The target was an exosome protein from Nitrososphaerota, possibly a single domain of it: MTLSTSIHIVAHATEDVPKILQKINDVFSIPKEKILVSSAEGHWGNEISLIKADCGHKESKVLLERIISNLKIGEKKFLLQSISNSFDEKDNFYIRLNKQSMCKGAISLSEHDSIRIRFKAIKEFNQNNKFRDHVMSLFTKK

The starting binder was a nanobody, numbered sequentially along its chain: EVQLVESGGGLVQAGGSLRLSCVASGIIVSKRMLAWYRQPPGNERDWVATIFRSKTYYADSVKGRFTVSRDNAKNTLYLQMNSLEPEDTATYYCWDNNRPIWGQGTLVTVSS

Predicted starting complex, target first:
């Protein structure tokens, strides 16, 4: 199974973007030079930074396993109860992490001001819901 | 088209100083998150310093010895390197996280 990852973060003008990049490196093992940073104007005319990173197969597999294994038991149960909401119609797996927790070195869920992560399996290898089953198996690991 | 051209490298004795320059075209340096990286011979590229808005950031190995700055009128990023050590020997690259394309870099060799 070949897996890829995309990570999106929106940072407001008052946030320390270079430190966010350092924490992405520390927590997700993504080198700072592979993280794209662009400027944009937010909905209300405020300055924002758009932070984007992509991972290849090896990094994506490690990242997916690390994220799920570091969620607390209650967070895992929450995701499992509504797991179909975490997959789109192409069976991409989405998870939203707490940006502030990540900046403190921790992995936790959040719906607001979050790190948006998409895991995509190559369509040729995602037959008979194999990726969905794989993701589900990670939730039952100890 | 965005170009970042490094210069100012050379051979220097331990304890000496060098100033590296990175002349930019196609961007405005004051509006970008810009960085210096270095690649020691036979090793991976390492982050050295970053300048973003009004703040500067340094790797622990260079704090107090290196200073990143920019000259907006010349559209140029600088790295002032003081108290150089043999371990600072590397090819130095400037970097724009918005357009992550590596240039040729500039070689710094620090002899003991």
């Amino acid at each position: 199974m070949t897996l890829s990852t995309s990570i999106h973060i929106v940072a407001h003008a008052t946030e320390d973007v270079p430190k966010i990049l350092q924490k992405i490196n520390d927590v997700f093992s993504i080198p700072k030079e592979k993280i794209l940073v662009s400027s944009a104007e937010g909905h209300w005319g405020n300055e924002i930074s758009l932070i984007k990173a992509d991972c290849g197969h090896k990094e994506s597999k490690v990242l997916l396993e690390r994220i799920i294994s570091n969620l607390k038991i209650g967070e895992k149960k929450f995701l499992l109860q509504s797991i179909s909401n975490s997959f789109d119609e192409k069976d991409n797996f989405y998870i939203r992490l707490n940006k502030q927790s990540m900046c403190k070195g921790a992995i936790s869920l959040s719906e607001h001001d979050s790190i948006r992560i998409r895991f995509k399996a190559i369509k040729e290898f995602n037959q008979n819901n194999k990726f969905r089953d794989h993701v589900m198996s990670l939730f039952t690991k100890k | 088209e965005v170009q970042l051209v490094e210069s100012g490298g050379g051979l220097v004795q331990a304890g000496g100083s060098l100033r590296l320059s990175c002349v930019a075209s196609g961007i405005i340096v004051s509006k970008r998150m810009l960085a210096w990286y270095r690649q020691p011979p036979g090793n991976e590229r390492d982050w050295v310093a970053t300048i973003f808005r009004s703040k500067t950031y340094y790797a622990d190995s260079v704090k107090g010895r290196f200073t990143v700055s920019r000259d907006n009128a010349k559209n140029t990023l600088y790295l002032q390197m003081n108290s150089l050590e043999p371990e600072d020997t590397a090819t130095y690259y400037c970097w724009d996280n918005n357009r992550p394309i590596w240039g040729q870099g500039t070689l710094v060799t620090v002899s003991s």

All structures and binding effects described here were inferred by computation, and none was observed experimentally.

Round 1 combined T50W and Y57L in CDR2 with P100Q in CDR3. T50 had touched target P18, Y57 had contacted target P18 and hydrogen-bonded to D16, and P100 had rested on target L36. The mutations were predicted to make the binder more potent, and the variant became the incumbent. W50 spread across target P18, L21, Q22 and K32, while L57 exchanged D16 for Q22 and kept P18. Q100 stayed on L36 and added a hydrogen bond to the target's E33 backbone. Broader helix coverage and the new backbone bond may both have helped, although no mutation was isolated.

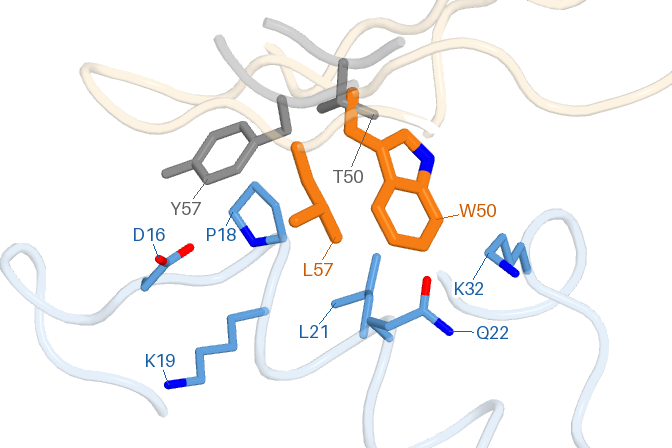
Y57L and T50W near target D16, P18, L21, Q22 and K32, with old side chains in gray, new ones in orange and target residues in blue. The close-ups each come from a single predicted structure, whose polar contacts are dashed; the text counts only contacts that most of the models share.

Round 2 introduced F52V, K55Y and L57R, all in CDR2. All three original residues had touched target P18, with F52 also reaching V17 and V37, K55 reaching D16, and L57 reaching Q22. The variant was predicted to be a far weaker binder than the incumbent. No reliable pose emerged, so its contacts were unknown. Shrinking F52 and placing a charge at 57 may have disrupted the nonpolar cover over P18.

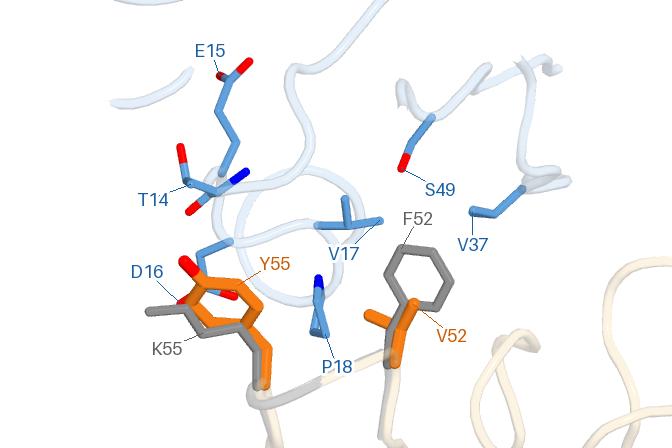
K55Y and F52V overlaid on the incumbent's pose, near target D16, V17, P18 and V37.

Round 3 tested M33V in CDR1, where methionine had contacted target P18, L21 and V37. The computation pointed to a probable loss in affinity. V33 retained only V37, and elsewhere binder W50 lost target Q22 and binder R53 lost its hydrogen bond to target S49. Valine was presumably too short to reach the helix, leaving L21 less well covered in this design.

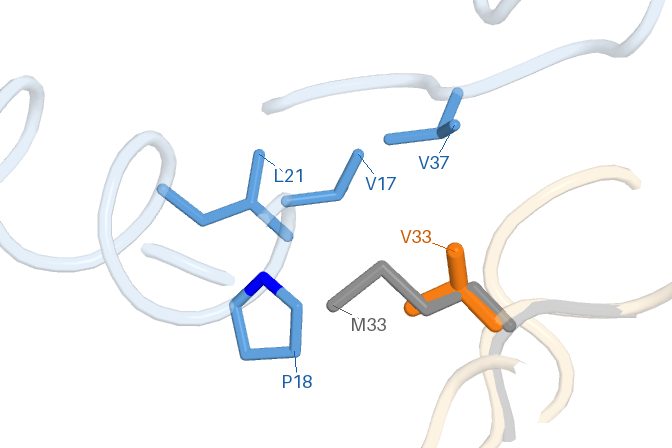
M33V beside target V17, P18, L21 and V37.

Round 4 combined F52Y, N97L and Q100L. F52 had lain against target V17, P18 and V37. In CDR3, N97 had hydrogen-bonded to the target backbone at I35 and V37, and Q100 at E33. The mutations rendered the binder far less potent in the prediction, and no dependable complex was obtained. Leucine side chains cannot form such bonds, which offered one explanation, although the added hydroxyl at 52 could also have contributed.

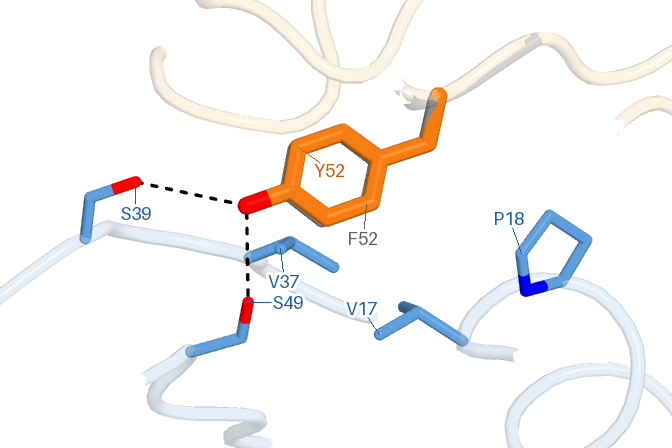
F52Y among target V17, P18, V37, S39 and S49.

Round 5 paired F52Y with the CDR3 mutations W95D and N98W. F52 had covered target V17, P18 and V37, W95 had leaned on target E33, and N98 had only grazed target V37 and S38. This variant was computed to bind far more weakly than the incumbent and could not be placed with confidence. An aspartate facing E33 might have been repelled, and a tryptophan at 98 might have crowded the target strand.

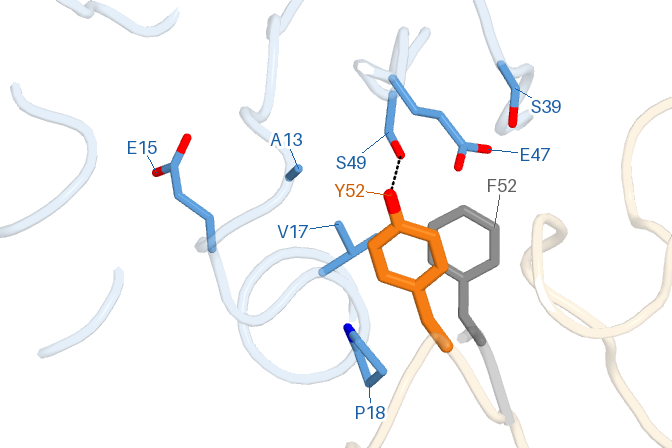
F52Y near target V17, P18, S39 and S49.

Round 6 tested N97Q. The asparagine had contacted target L36 and V37 and hydrogen-bonded to the backbone of I35 and V37. The modelled result was a probable large gain in affinity, and the variant became the incumbent. Q97 bonded to the target backbone at K32 and I35 and lay against L21 and V37, while binder N98 also settled onto V37. The extra methylene apparently let the amide reach different backbone groups while bringing the side chain up to a hydrophobic patch.

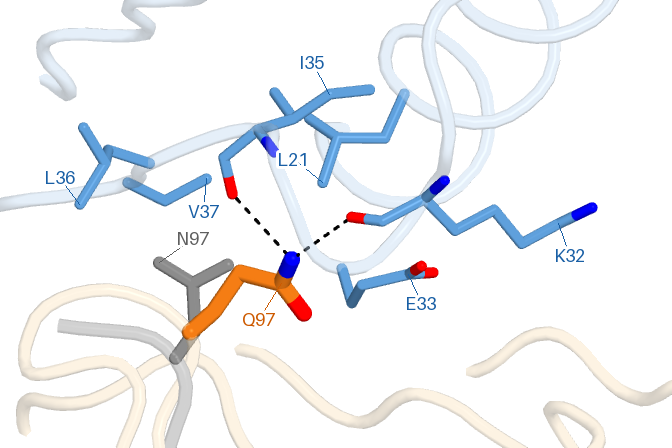
N97Q with target L21, K32, I35, L36 and V37.

Round 7 made L57V, at a CDR2 leucine that had touched target P18 and Q22. The mutation was predicted to render the binder far less potent. V57 kept P18 but no longer reached Q22. Leucine's length probably mattered for spanning this helix face, though the lost contact seemed modest for so large an effect.

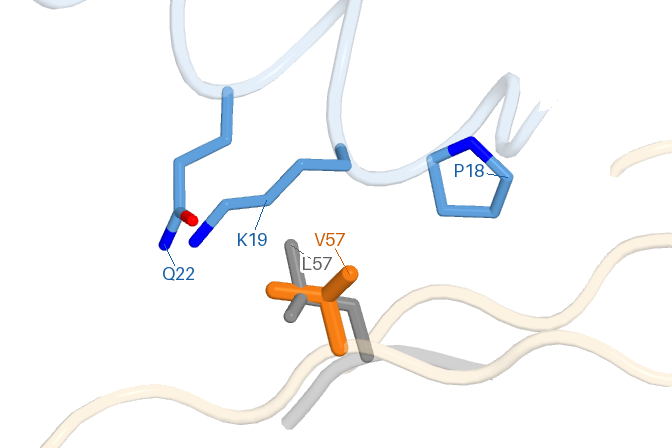
L57V beside target P18, K19 and Q22.

Round 8 returned to M33V, now alongside Q97, with methionine again starting in contact with target P18, L21 and V37. The variant was about the same as the incumbent in predicted binding and was not retained. As in round 3, V33 touched only V37, and binder R53 lost its bond to target S49. This time, however, binder W50 kept target Q22, and Q97 supplied its own contact with target L21, which may have made the methionine's reach less necessary.

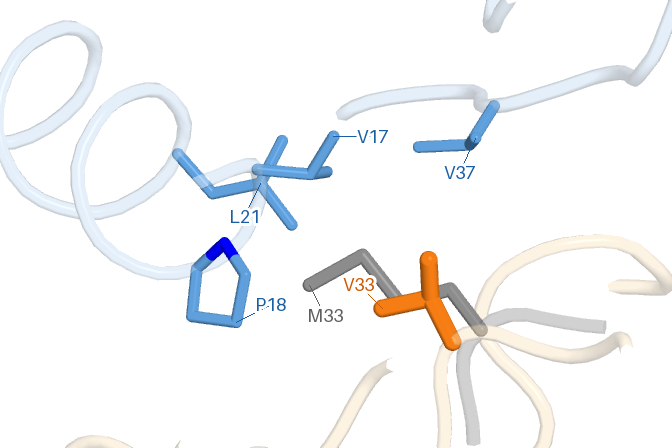
M33V with target V17, P18, L21 and V37.

Round 9 combined F52R, R53S and N98S. F52 had contacted target V17, P18 and V37, and N98 target V37 and S38. R53, in CDR2, had formed a salt bridge with target E47 and hydrogen bonds to S49 and the A13 backbone. A large drop in affinity was judged likely by the computation, which gave no trustworthy pose. Serine could not have replaced the salt bridge, and arginine at 52 probably suited its nonpolar surroundings poorly.

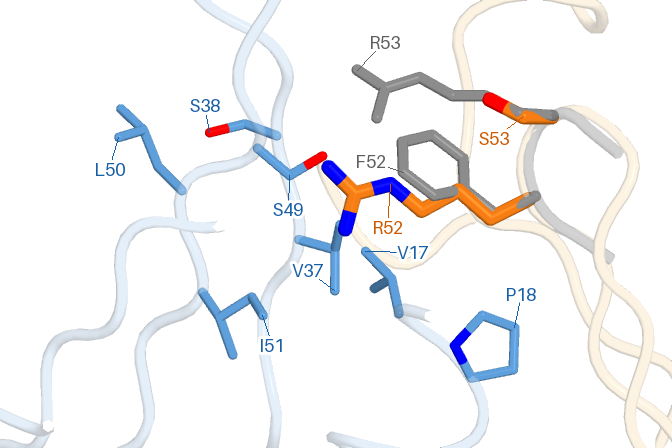
F52R and R53S superimposed on the incumbent's pose, near target V17, P18, V37 and S49.

Round 10 tested R32H in CDR1, where arginine had made no persistent contact with the target. The mutation made the binder more potent in the prediction, and the variant became the incumbent. H32 likewise stayed clear of the target, and the neighboring M33 lost target V37. The contacts did not explain the gain, though an indirect effect on the loop was possible.

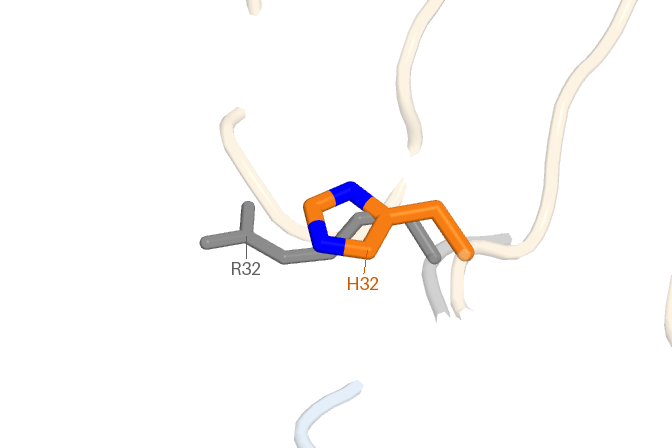
R32H, with no target residue close enough to be drawn.

Round 11 made F52G, removing the ring that had covered target V17 and P18. The variant was predicted to be a far weaker binder than the incumbent. G52 only brushed P18, binder R53 lost target A13, and binder N98 lost its bond to the target's V37 backbone. The ring therefore seemed both to supply hydrophobic contact and to hold neighboring residues in position.

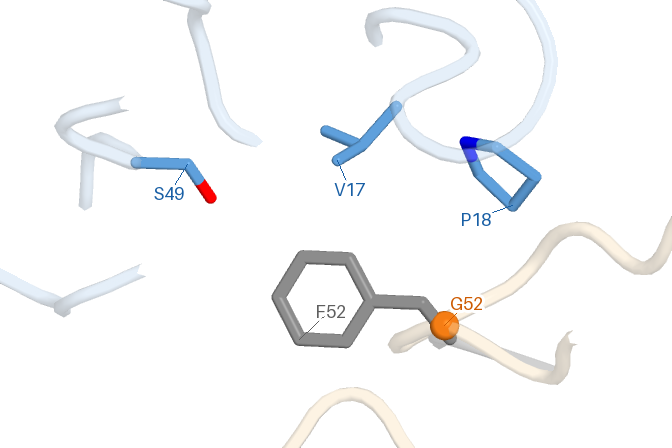
F52G near target V17, P18 and S49.

Round 12 combined H32Q with the reversions W50T and L57Y. H32 had lacked stable target contacts, W50 had spanned target P18, L21, Q22 and K32, and L57 had touched P18 and Q22. The likely effect, as computed, was a large loss in affinity. Q32 remained away from the target, T50 reached only P18, and Y57 regained its hydrogen bond to D16, while binder K55 lost both D16 and P18. The restored bond apparently did not offset the reduced helix coverage, although H32Q may have shared in the loss.

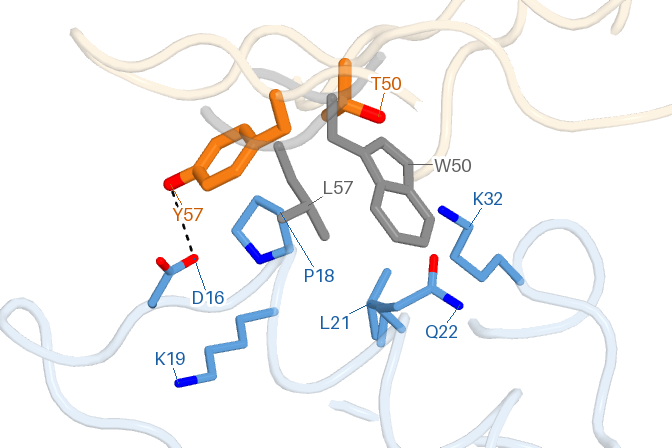
W50T and L57Y with target D16, P18, L21, Q22 and K32.

Round 13 tested K55L, at a CDR2 lysine lying against target D16 and P18. The mutation left the binder neither more nor less potent in the prediction, and the incumbent was kept. L55 made the same contacts, suggesting that the lysine had contributed through its aliphatic portion more than its charge, despite the nearby aspartate.

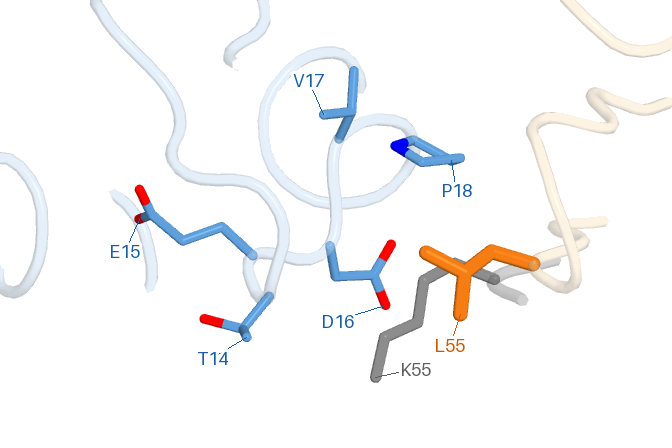
K55L beside target E15, D16, V17 and P18.

Round 14 made F52N, again replacing the ring on target V17 and P18. This variant was computed to be a weaker binder than the incumbent. N52 held P18 but lost V17, and binder R53 again lost target A13. The penalty was smaller than with glycine, consistent with asparagine filling part of the space left by phenylalanine.

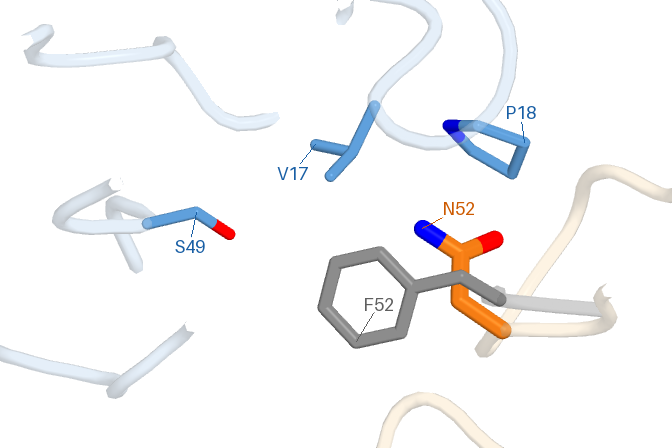
F52N near target V17, P18 and S49.

Round 15 combined W50R, W95H and N98I. W50 had covered target P18, L21, Q22 and K32, W95 had touched target E33, and N98 had hydrogen-bonded to the target's V37 backbone. The prediction indicated a probable large loss in affinity, with no well-defined binding pose. Arginine at 50 would have traded a broad ring for a positive charge near target K19 and K32, a plausible cause that could not be separated from the other mutations.

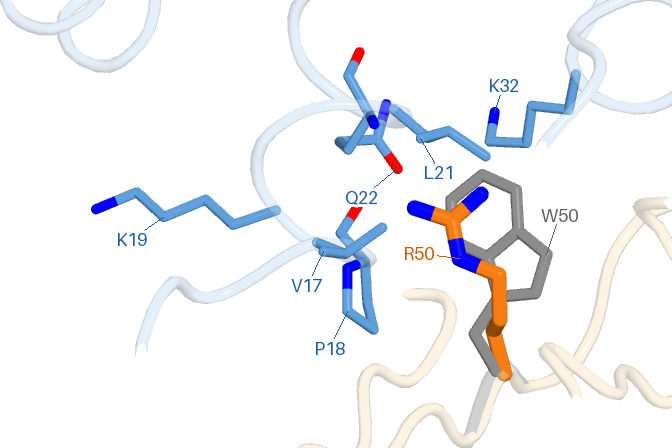
W50R overlaid on the incumbent's pose, near target P18, K19, L21, Q22 and K32.

Round 16 introduced W50T, Q97L and Q100L. W50 had spanned target P18, L21, Q22 and K32, Q97 had bonded to the target backbone at K32 and I35, and Q100 at E33 and I35. The mutations were predicted to render the binder far less potent, and its placement was uncertain. Losing the large ring and both amides probably weakened contact with the helix and the exposed backbone at once.

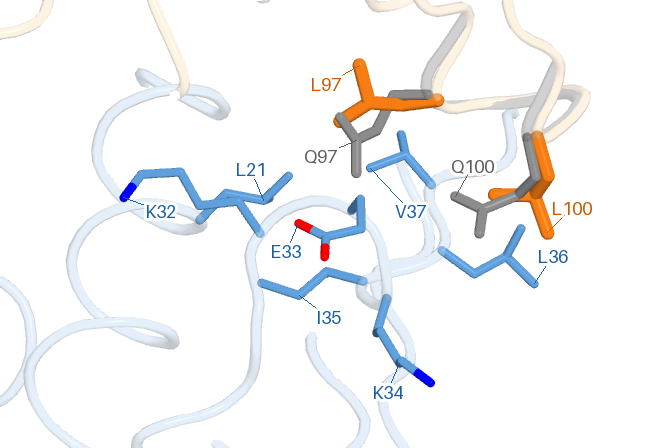
Q97L and Q100L superimposed on the incumbent's pose, near target K32, E33, I35 and L36.

The best design overall was the round 10 variant, carrying R32H, T50W, Y57L, N97Q and P100Q. It was predicted to bind far better than the starting nanobody, with a confidently modelled interface: EVQLVESGGGLVQAGGSLRLSCVASGIIVSKHMLAWYRQPPGNERDWVAWIFRSKTLYADSVKGRFTVSRDNAKNTLYLQMNSLEPEDTATYYCWDQNRQIWGQGTLVTVSS

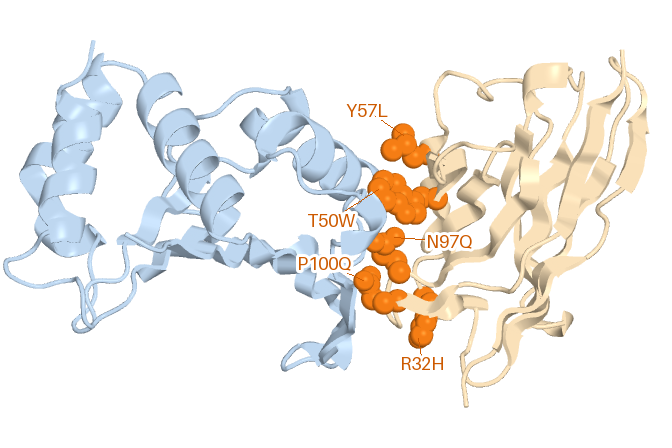
The final complex, with the target in pale blue, the binder in pale orange and side chains that differ from the start as orange spheres.

Overall, the predictions favored broad, largely nonpolar coverage of the target helix bearing V17, P18, L21 and Q22, supplied by binder W50, F52 and L57. They also favored side-chain amides facing the target backbone from K32 to I35, with the clearest support for Q97 and less direct support for Q100. Binder R53 paired with target E47, W95 rested on target E33, N98 bonded to the target's V37 backbone, and framework W47 touched target K32, although none was tested alone. Binder position 55 accepted lysine or leucine, and 33 tolerated valine once Q97 was present. Histidine was preferred to arginine at binder position 32 for reasons the contacts did not reveal.

The predictions argued most directly against shrinking binder F52 or L57. On the less certain evidence of combined mutations, they also disfavored replacing W50 or W95, placing arginine at 52 or 57 or tyrosine at 52, removing R53, and exchanging the amides at 97 and 100 for leucine.